Substitutions in a minibinder against an HxlR-type helix-turn-helix protein

The target is an HTH hxlR-type domain-containing protein, and the sequence shown may be just one domain of it.

Target sequence: MIRSLTLTHGRHRSRDGGIRSDTDYRGGVRAPLDKDMFDPLCPSGLMPIRVGDKWAGMVIRCLEHGPRRFSELRVPIRGVTAKALTKSLRGLERDGLVSRVAGLGYELTPLGRSILEPLDAMCAWAREHWDELIDAREA

Starting minibinder, 68 residues: SEAEEAEAFDFFEILAAELNDDEDDEEGEAAVQFLVSAFRYAVEQGDEEGAAELLSYVLYSLYLKRNQ

Computed backbone of the complex, before any changes:
Amino acid sequence: MIRSLTLTHGRHRSRDGGIRSDTDYRGGVRAPLDKDMFDPLCPSGLMPIRVGDKWAGMVIRCLEHGPRRFSELRVPIRGVTAKALTKSLRGLERDGLVSRVAGLGYELTPLGRSILEPLDAMCAWAREHWDELIDAREA
Amino acid sequence: SEAEEAEAFDFFEILAAELNDDEDDEEGEAAVQFLVSAFRYAVEQGDEEGAAELLSYVLYSLYLKRNQ
């Protein structure tokens, strides 16, 4: 589970048995969202795998067991254009997850290697729900 | 050597890909792959002048693109 950093900023008032935000919610009692739940240091804006970069996760996994050259990355990543792959690699370099290795291409940094575990968890989730995910996209 | 050629082919492909702005442009990707194939053929035939001309074409095209 990704740890929820959105609730680390004291978003809820100190507990008071009777203090509630009852101005915004007609049903049960629920505290309003904390306007500061995403403070300037909230890492959600620093997510190393960006929404919309569908290739980054595949690139990271291709590098799990050692450095790979550009052309080697294209073999398992079906449908990726050279432009898309270079853009993804540059983004991963900018985010500190991948670095160039002279003569060998690209490799994971220690930070990049550390993301393999959460990435594997997300892939396992997707694999478990494969049929549901496919059905939703085809609908 | 084989390793040096593989690195050169990758370098050329990465460079040529910069001619495209749209990562989903299939026509642009086909053009890139045509250039890469021509470059590979020139290198494999020992045609150093042809390989250099293809590289110069890509570099000049990028220069023109940058100065649009």
């Amino acid at each position: 589970m990704i740890r929820s950093l959105t609730l680390t900023h004291g978003r809820h008032r100190s507990r008071d048995g009777g203090i509630r935000s009852d101005t915004d919610y007609r049903g049960g009692v629920r505290a309003p969202l904390d306007k500061d739940m995403f403070d300037p240091l909230c890492p959600s804006g620093l997510m190393p795998i960006r929404v919309g970069d569908k290739w980054a996760g595949m690139v990271i996994r291709c590098l799990e067991h050692g450095p790979r050259r550009f052309s080697e990355l294209r073999v398992p990543i079906r449908g990726v254009t050279a432009k898309a792959l270079t853009k993804s690699l540059r983004g991963l370099e900018r985010d500190g997850l991948v670095s160039r290795v002279a003569g060998l291409g690209y490799e994971l940094t220690p930070l990049g290697r550390s993301i393999l575990e959460p990435l594997d968890a997300m892939c396992a989730w997707a694999r478990e729900h494969w049929d549901e995910l496919i059905d939703a996209r085809e609908a | 050597s084989e390793a040096e050629e593989a690195e050169a082919f990758d370098f050329f492909e990465i460079l040529a890909a910069e001619l495209n702005d749209d990562e989903d442009d299939e026509e642009g990707e086909a053009a890139v792959q045509f250039l890469v194939s021509a470059f590979r053929y020139a290198v494999e035939q020992g045609d150093e002048e042809g390989a250099a001309e293809l590289l110069s074409y890509v570099l000049y095209s990028l220069y023109l693109k940058r100065n649009q």

The site on the target is mostly helical, including Phe70, Ser71, Arg74 and a stretch from Ala82 to Arg90. Loops contribute Arg69, Thr81 and Gly103, and strands add Arg100 and Tyr106.

All structures and binding outcomes here are computed, not measured. Each trial makes one substitution in the binder and compares the variant with the working design, the best one so far.

1. Is Glu23Trp favourable or unfavourable for binding? Result: Predicted to be unfavourable. In a binder loop, Glu23 forms a salt bridge with target Lys87, rests against target Ala84 and hydrogen-bonds through its backbone to target Thr81. The tryptophan variant cannot be placed reliably on the target. Losing the charge pair is a plausible cause.

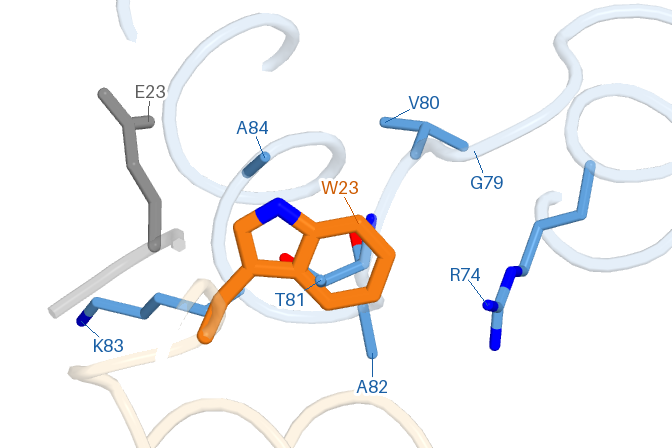
Glu23Trp, with the old side chain in gray, the new one in orange, and target residues including Thr81, Lys83 and Ala84 in blue. These views use one predicted model apiece and draw its polar contacts as dashes; a bond that most other predictions lack is treated as absent in the text.

2. Is Phe11Glu affinity-enhancing, affinity-reducing or neutral? Result: Strongly affinity-enhancing in the prediction, and it joins the working design. Phe11, in the binder's first helix, has no lasting contact with the target, whereas glutamate forms a salt bridge with target Arg100. The gain probably comes from giving an idle position a charge that complements its neighbour across the interface.

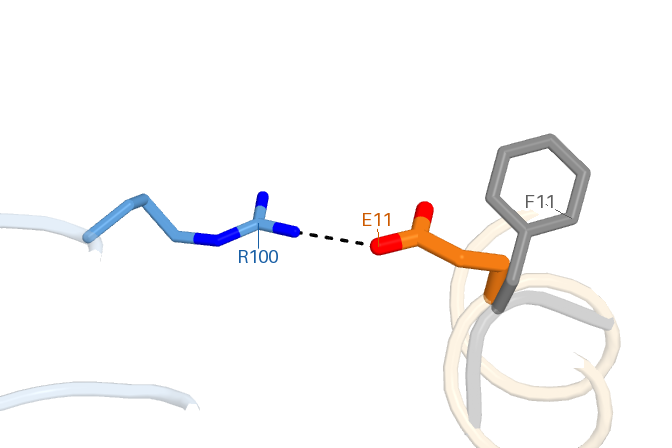
Phe11Glu beside target Arg100.

3. Would Ile14Arg compromise the binder's hold on the target? Result: Yes, the predicted hold is much weaker. Ile14, in the binder's first helix, lies against target Phe70, a natural pairing of nonpolar side chains. With arginine, no dependable binding arrangement emerges. A long, positive side chain probably suits neither that ring nor nearby target Arg100.

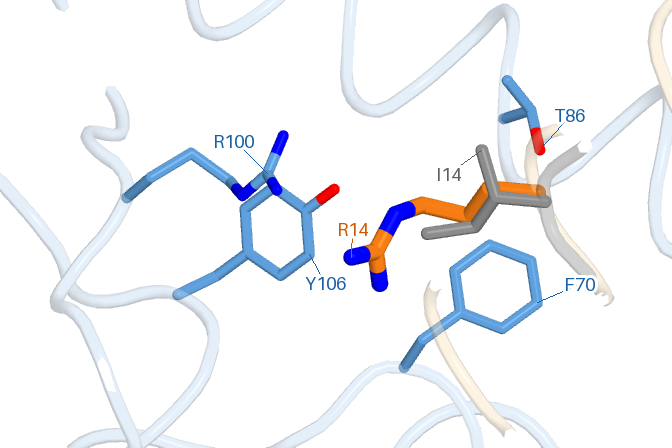
Ile14Arg with target Phe70, Thr86, Arg100 and Tyr106.

4. How is binding affected by Asp10Tyr? Result: Very negatively, as computed. From the binder's first helix, Asp10 hydrogen-bonds to the backbone of target Phe70 and Ser71, and to the serine's side chain. A compact carboxylate is well suited to accepting such bonds. The bulky tyrosine presumably cannot reproduce them, and the variant's position on the target is uncertain.

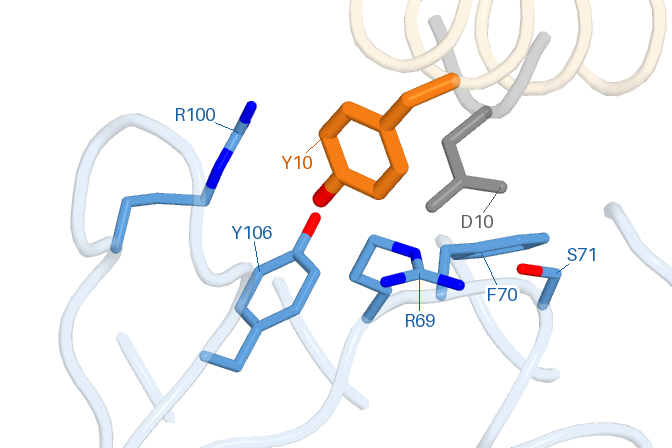
Asp10Tyr near target Arg69, Phe70 and Ser71.

5. Is Ile14Val favourable or unfavourable for binding? Result: Computed to be unfavourable. Valine keeps the contact with target Phe70, and binder Asp10 even gains packing against target Ser71. Valine is one carbon smaller, however, and may fill the space less well. Taken with the arginine variant, this suggests that both size and nonpolar character matter here.

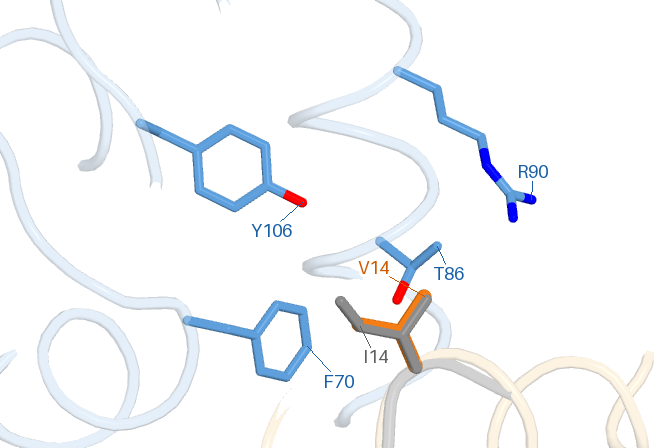
Ile14Val with target Phe70, Thr86, Arg90 and Tyr106.

6. Does Ala6Lys enhance affinity, reduce it or leave it unchanged? Result: It reduces predicted affinity. Ala6, early in the binder's first helix, sits against target Arg69. Lysine keeps that contact but brings its positive charge close to the arginine's, so repulsion is the likely cost.

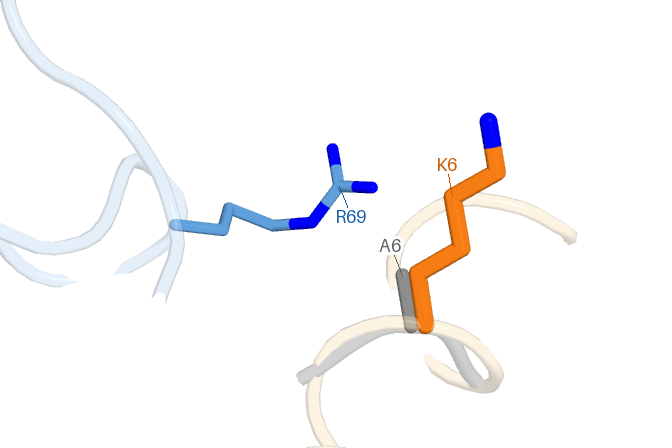
Ala6Lys beside target Arg69.

7. Would Ala17Tyr compromise the binder's hold? Result: Yes, a large loss is expected. Ala17, late in the binder's first helix, meets target Ala82. Two alanines let helices approach closely, and a tyrosine ring probably has too little room there. The variant has no trustworthy modelled fit.

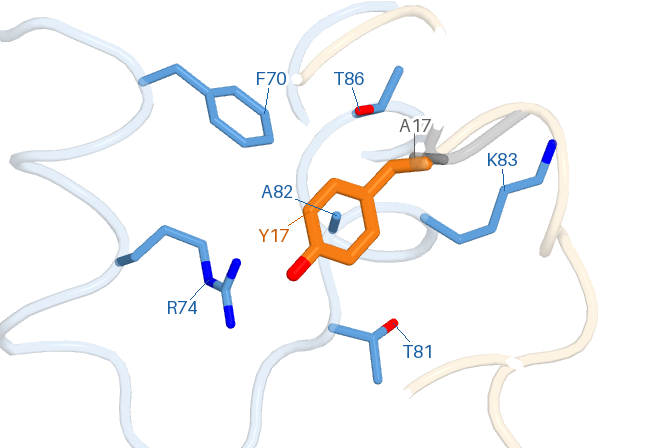
Ala17Tyr among target Phe70, Ala82, Lys83 and Thr86.

8. How is binding affected by Glu7Pro? Result: Negatively, in the prediction. Binder Glu7 only grazes target Gly103, and proline only grazes target Arg69, so the contacts explain little. Proline lacks the backbone hydrogen used in helical bonding and may disturb the first helix. It also removes a negative charge near a positive surface.

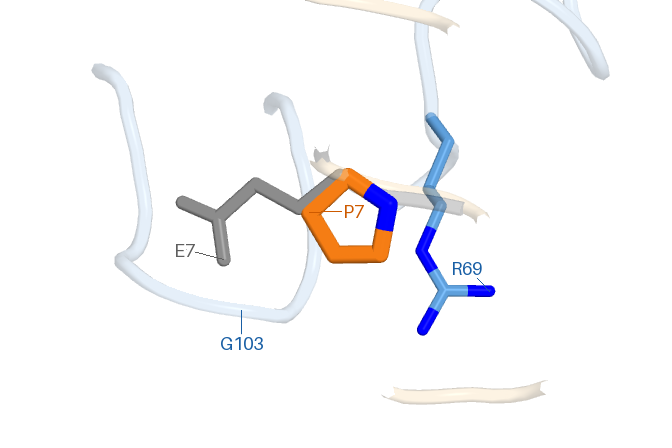
Glu7Pro with target Arg69 and Gly103.

9. Is Gln33Trp favourable or unfavourable for binding? Result: Predicted to be highly unfavourable. Gln33, in the binder's second helix, makes only glancing contact with target Arg74 and Ala82, yet tryptophan leaves the binding arrangement in doubt. Such light contacts hardly explain the loss, though the large ring may crowd the interface.

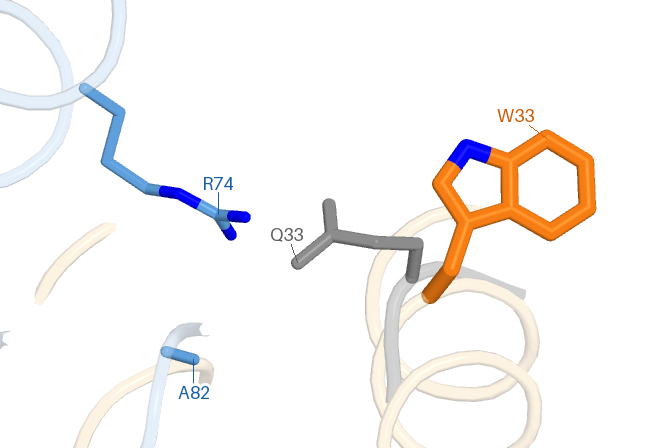
Gln33Trp with target Arg74 and Ala82.

10. Is Gln33Glu affinity-enhancing, affinity-reducing or neutral? Result: Sharply affinity-reducing, as modelled. Glutamate is about the size of glutamine and might seem a good partner for target Arg74, but no reliable complex is obtained. The contacts do not explain this. One possibility is repulsion from binder Glu13 and Glu29, which already pair with that arginine.

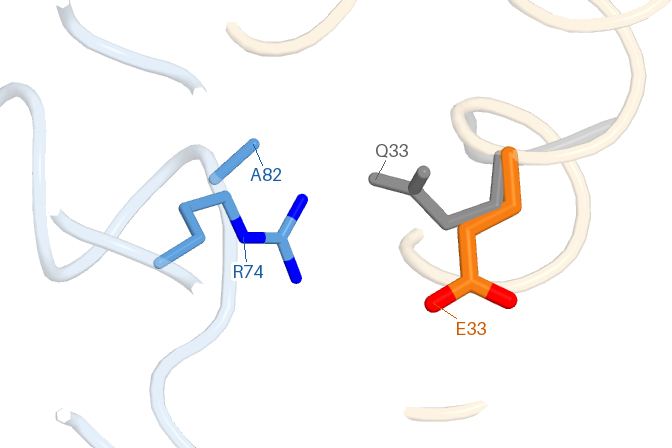
Gln33Glu with target Arg74 and Ala82.

11. Would Gln33Arg compromise the binder's hold? Result: Yes, the hold is expected to loosen. In place of glutamine's faint contacts, arginine sets a positive charge near target Arg74, which probably repels it. Since aromatic, acidic and basic replacements all fare worse, the position seems to prefer a neutral side chain of moderate size.

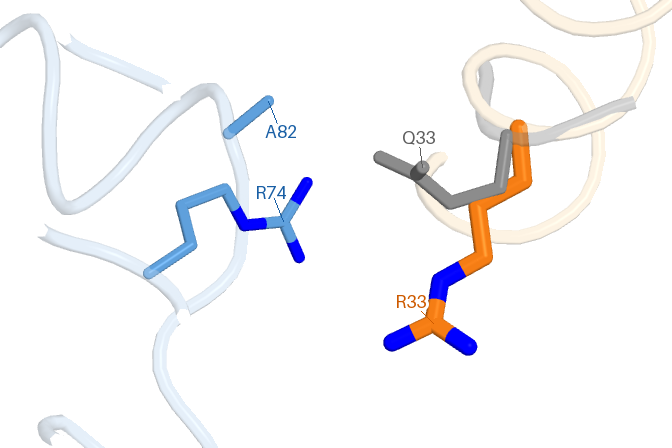
Gln33Arg with target Arg74 and Ala82.

12. How is binding affected by Glu29Met? Result: Very negatively, by prediction. Glu29, in the binder's second helix, forms a salt bridge with target Arg74, leans on target Thr81 and hydrogen-bonds to the backbone of target Ala82. Methionine has similar reach but no carboxylate for those polar bonds, which may be why the variant has no clear placement.

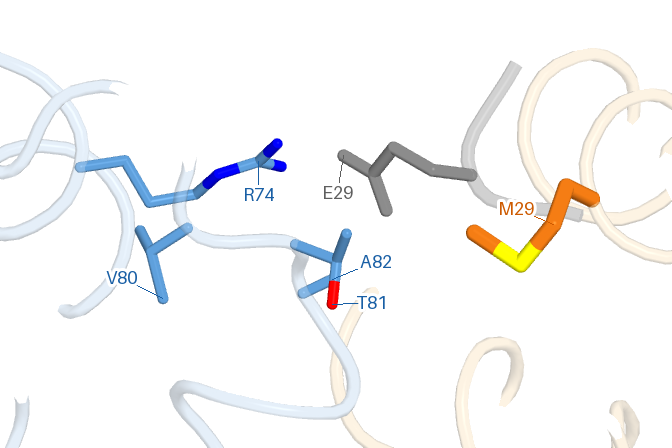
Glu29Met among target Arg74, Val80, Thr81 and Ala82.

13. Is Glu13Trp favourable or unfavourable for binding? Result: Expected to be unfavourable. Glu13, in the binder's first helix, touches target Phe70 and Ala82 and forms a salt bridge with target Arg74. Tryptophan lies against target Phe70, Ser71 and Arg74, while binder Ile14 gains contact with target Thr86. The new packing apparently does not repay the lost salt bridge.

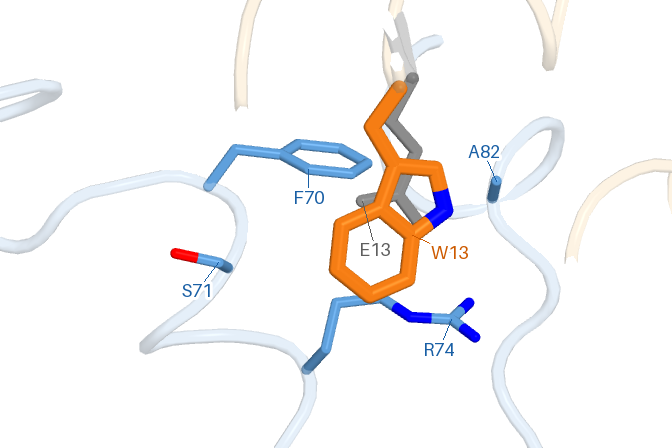
Glu13Trp among target Phe70, Ser71, Arg74 and Ala82.

14. Does Glu29Arg enhance affinity, reduce it or leave it unchanged? Result: It greatly reduces computed affinity. The acid that pairs with target Arg74 and the backbone of target Ala82 becomes a base, and the bound arrangement is unresolved. Repulsion may contribute, but uncharged methionine also does badly, pointing to loss of the carboxylate as the shared cause.

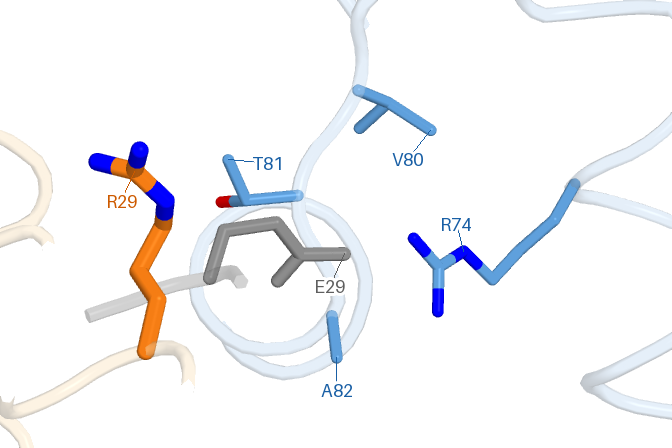
Glu29Arg among target Arg74, Val80, Thr81 and Ala82.

15. Would Glu23Arg compromise the binder's hold? Result: Yes, severely, according to the prediction. The binder loop gives up its negative partner for target Lys87, and the variant cannot be positioned with confidence. A positive side chain is probably unwelcome so near target Lys83 and Lys87.

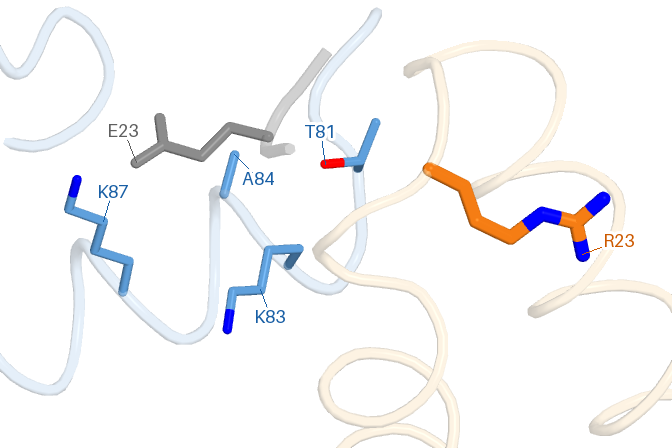
Glu23Arg with target Thr81, Lys83, Ala84 and Lys87.

16. How is binding affected by Asn20Val? Result: Positively, as computed, and the working design now carries Phe11Glu + Asn20Val. Asn20, in the binder loop, hydrogen-bonds to target Lys83 through its backbone. Valine keeps that bond and also nestles against the lysine. The stem of a lysine is nonpolar, so this added packing plausibly accounts for the gain.

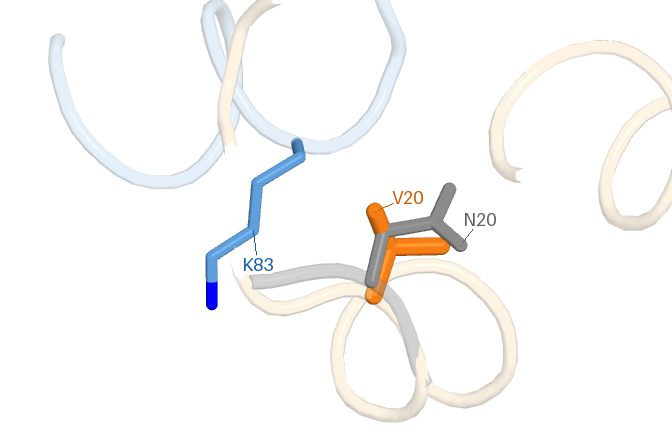
Asn20Val beside target Lys83.

17. Is Ala17Arg favourable or unfavourable for binding? Result: Predicted to be highly unfavourable. The methyl group facing target Ala82 becomes a long, charged chain, and no convincing complex results. Tyrosine is also very costly here, so bulk is the likeliest common problem, perhaps compounded by nearby positive charges on the target.

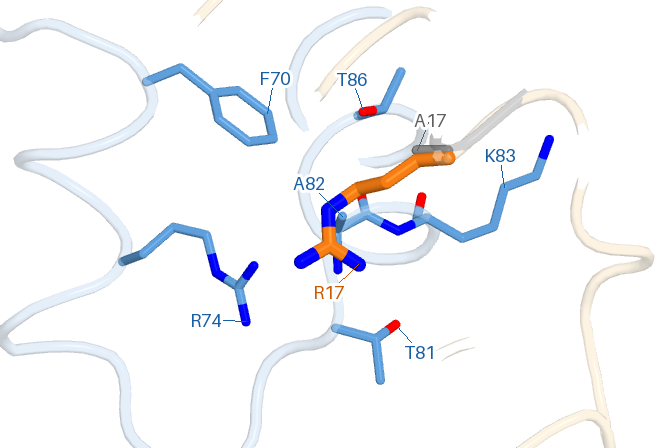
Ala17Arg among target Arg74, Ala82, Lys83 and Thr86.

18. Is Glu23Leu affinity-enhancing, affinity-reducing or neutral? Result: Strongly affinity-reducing, as modelled. Leucine could in principle lie against target Ala84, but it cannot form the salt bridge with target Lys87, and its actual contacts remain uncertain. Tryptophan, arginine and leucine all lose ground here, which suggests that the negative charge is what counts.

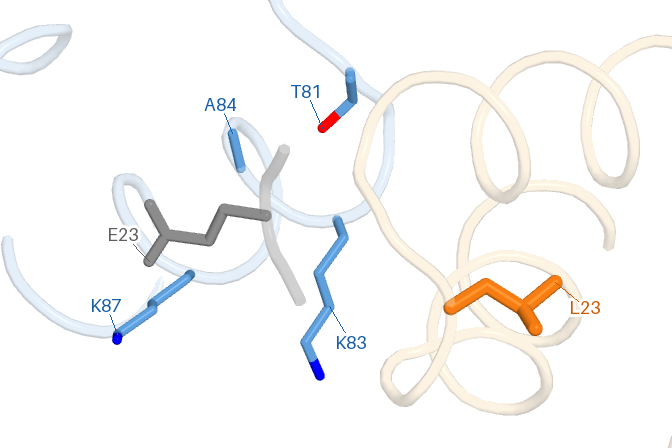
Glu23Leu with target Thr81, Lys83, Ala84 and Lys87.

19. Would Phe9Val compromise the binder's hold? Result: Unlikely; the hold is predicted to tighten, and the substitution is kept. Neither phenylalanine nor valine at this position in the binder's first helix makes persistent contact with the target, so the contacts do not explain the gain. An indirect effect on the binder's own packing is possible.

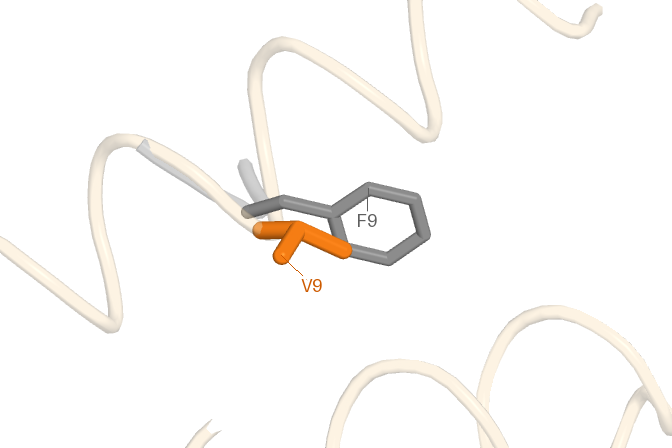
Phe9Val, with no target residue near enough to be drawn.

The best design of the series carries Phe9Val + Phe11Glu + Asn20Val. It ranks far above the starting design in predicted binding, and its interface is modelled with confidence.

Final sequence: SEAEEAEAVDEFEILAAELVDDEDDEEGEAAVQFLVSAFRYAVEQGDEEGAAELLSYVLYSLYLKRNQ

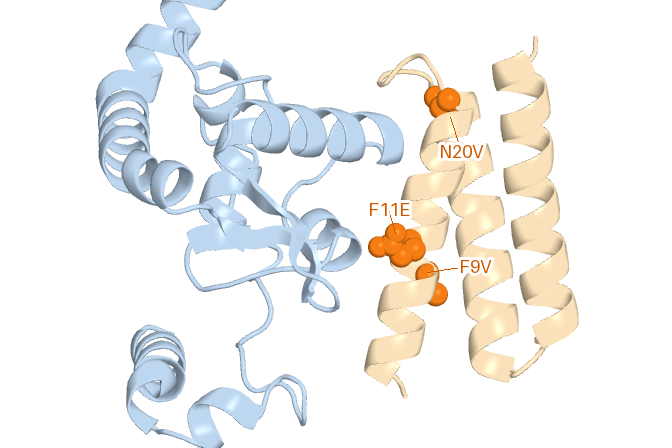
The whole final complex, with the target in pale blue, the binder in pale orange and the side chains that differ from the start as orange spheres.

What does this target want from a binder? The predictions favour acidic side chains placed to meet its arginines and lysines. Binder Glu11 pairs with target Arg100, binder Glu13 and Glu29 with target Arg74, and binder Glu23 with target Lys87. Binder Glu18 pairs with target Lys83 and Arg90, although no trial tests it. Binder Asp10 and Glu29 also hydrogen-bond to the target's backbone.

Between these polar contacts, the predictions favour nonpolar side chains of fitting size: isoleucine at binder position 14 against target Phe70, alanine at 17 against target Ala82, and valine at 20 against target Lys83. Valine at binder position 9 and glutamine at 33 are preferred too, for less clear reasons.

The predictions argue against positive charges facing this site, bulk at binder position 17, proline at 7, and trading a paired carboxylate for hydrophobic packing. Extra negative charge is not favoured everywhere: glutamate improves predicted binding at binder position 11 but greatly weakens it at 33.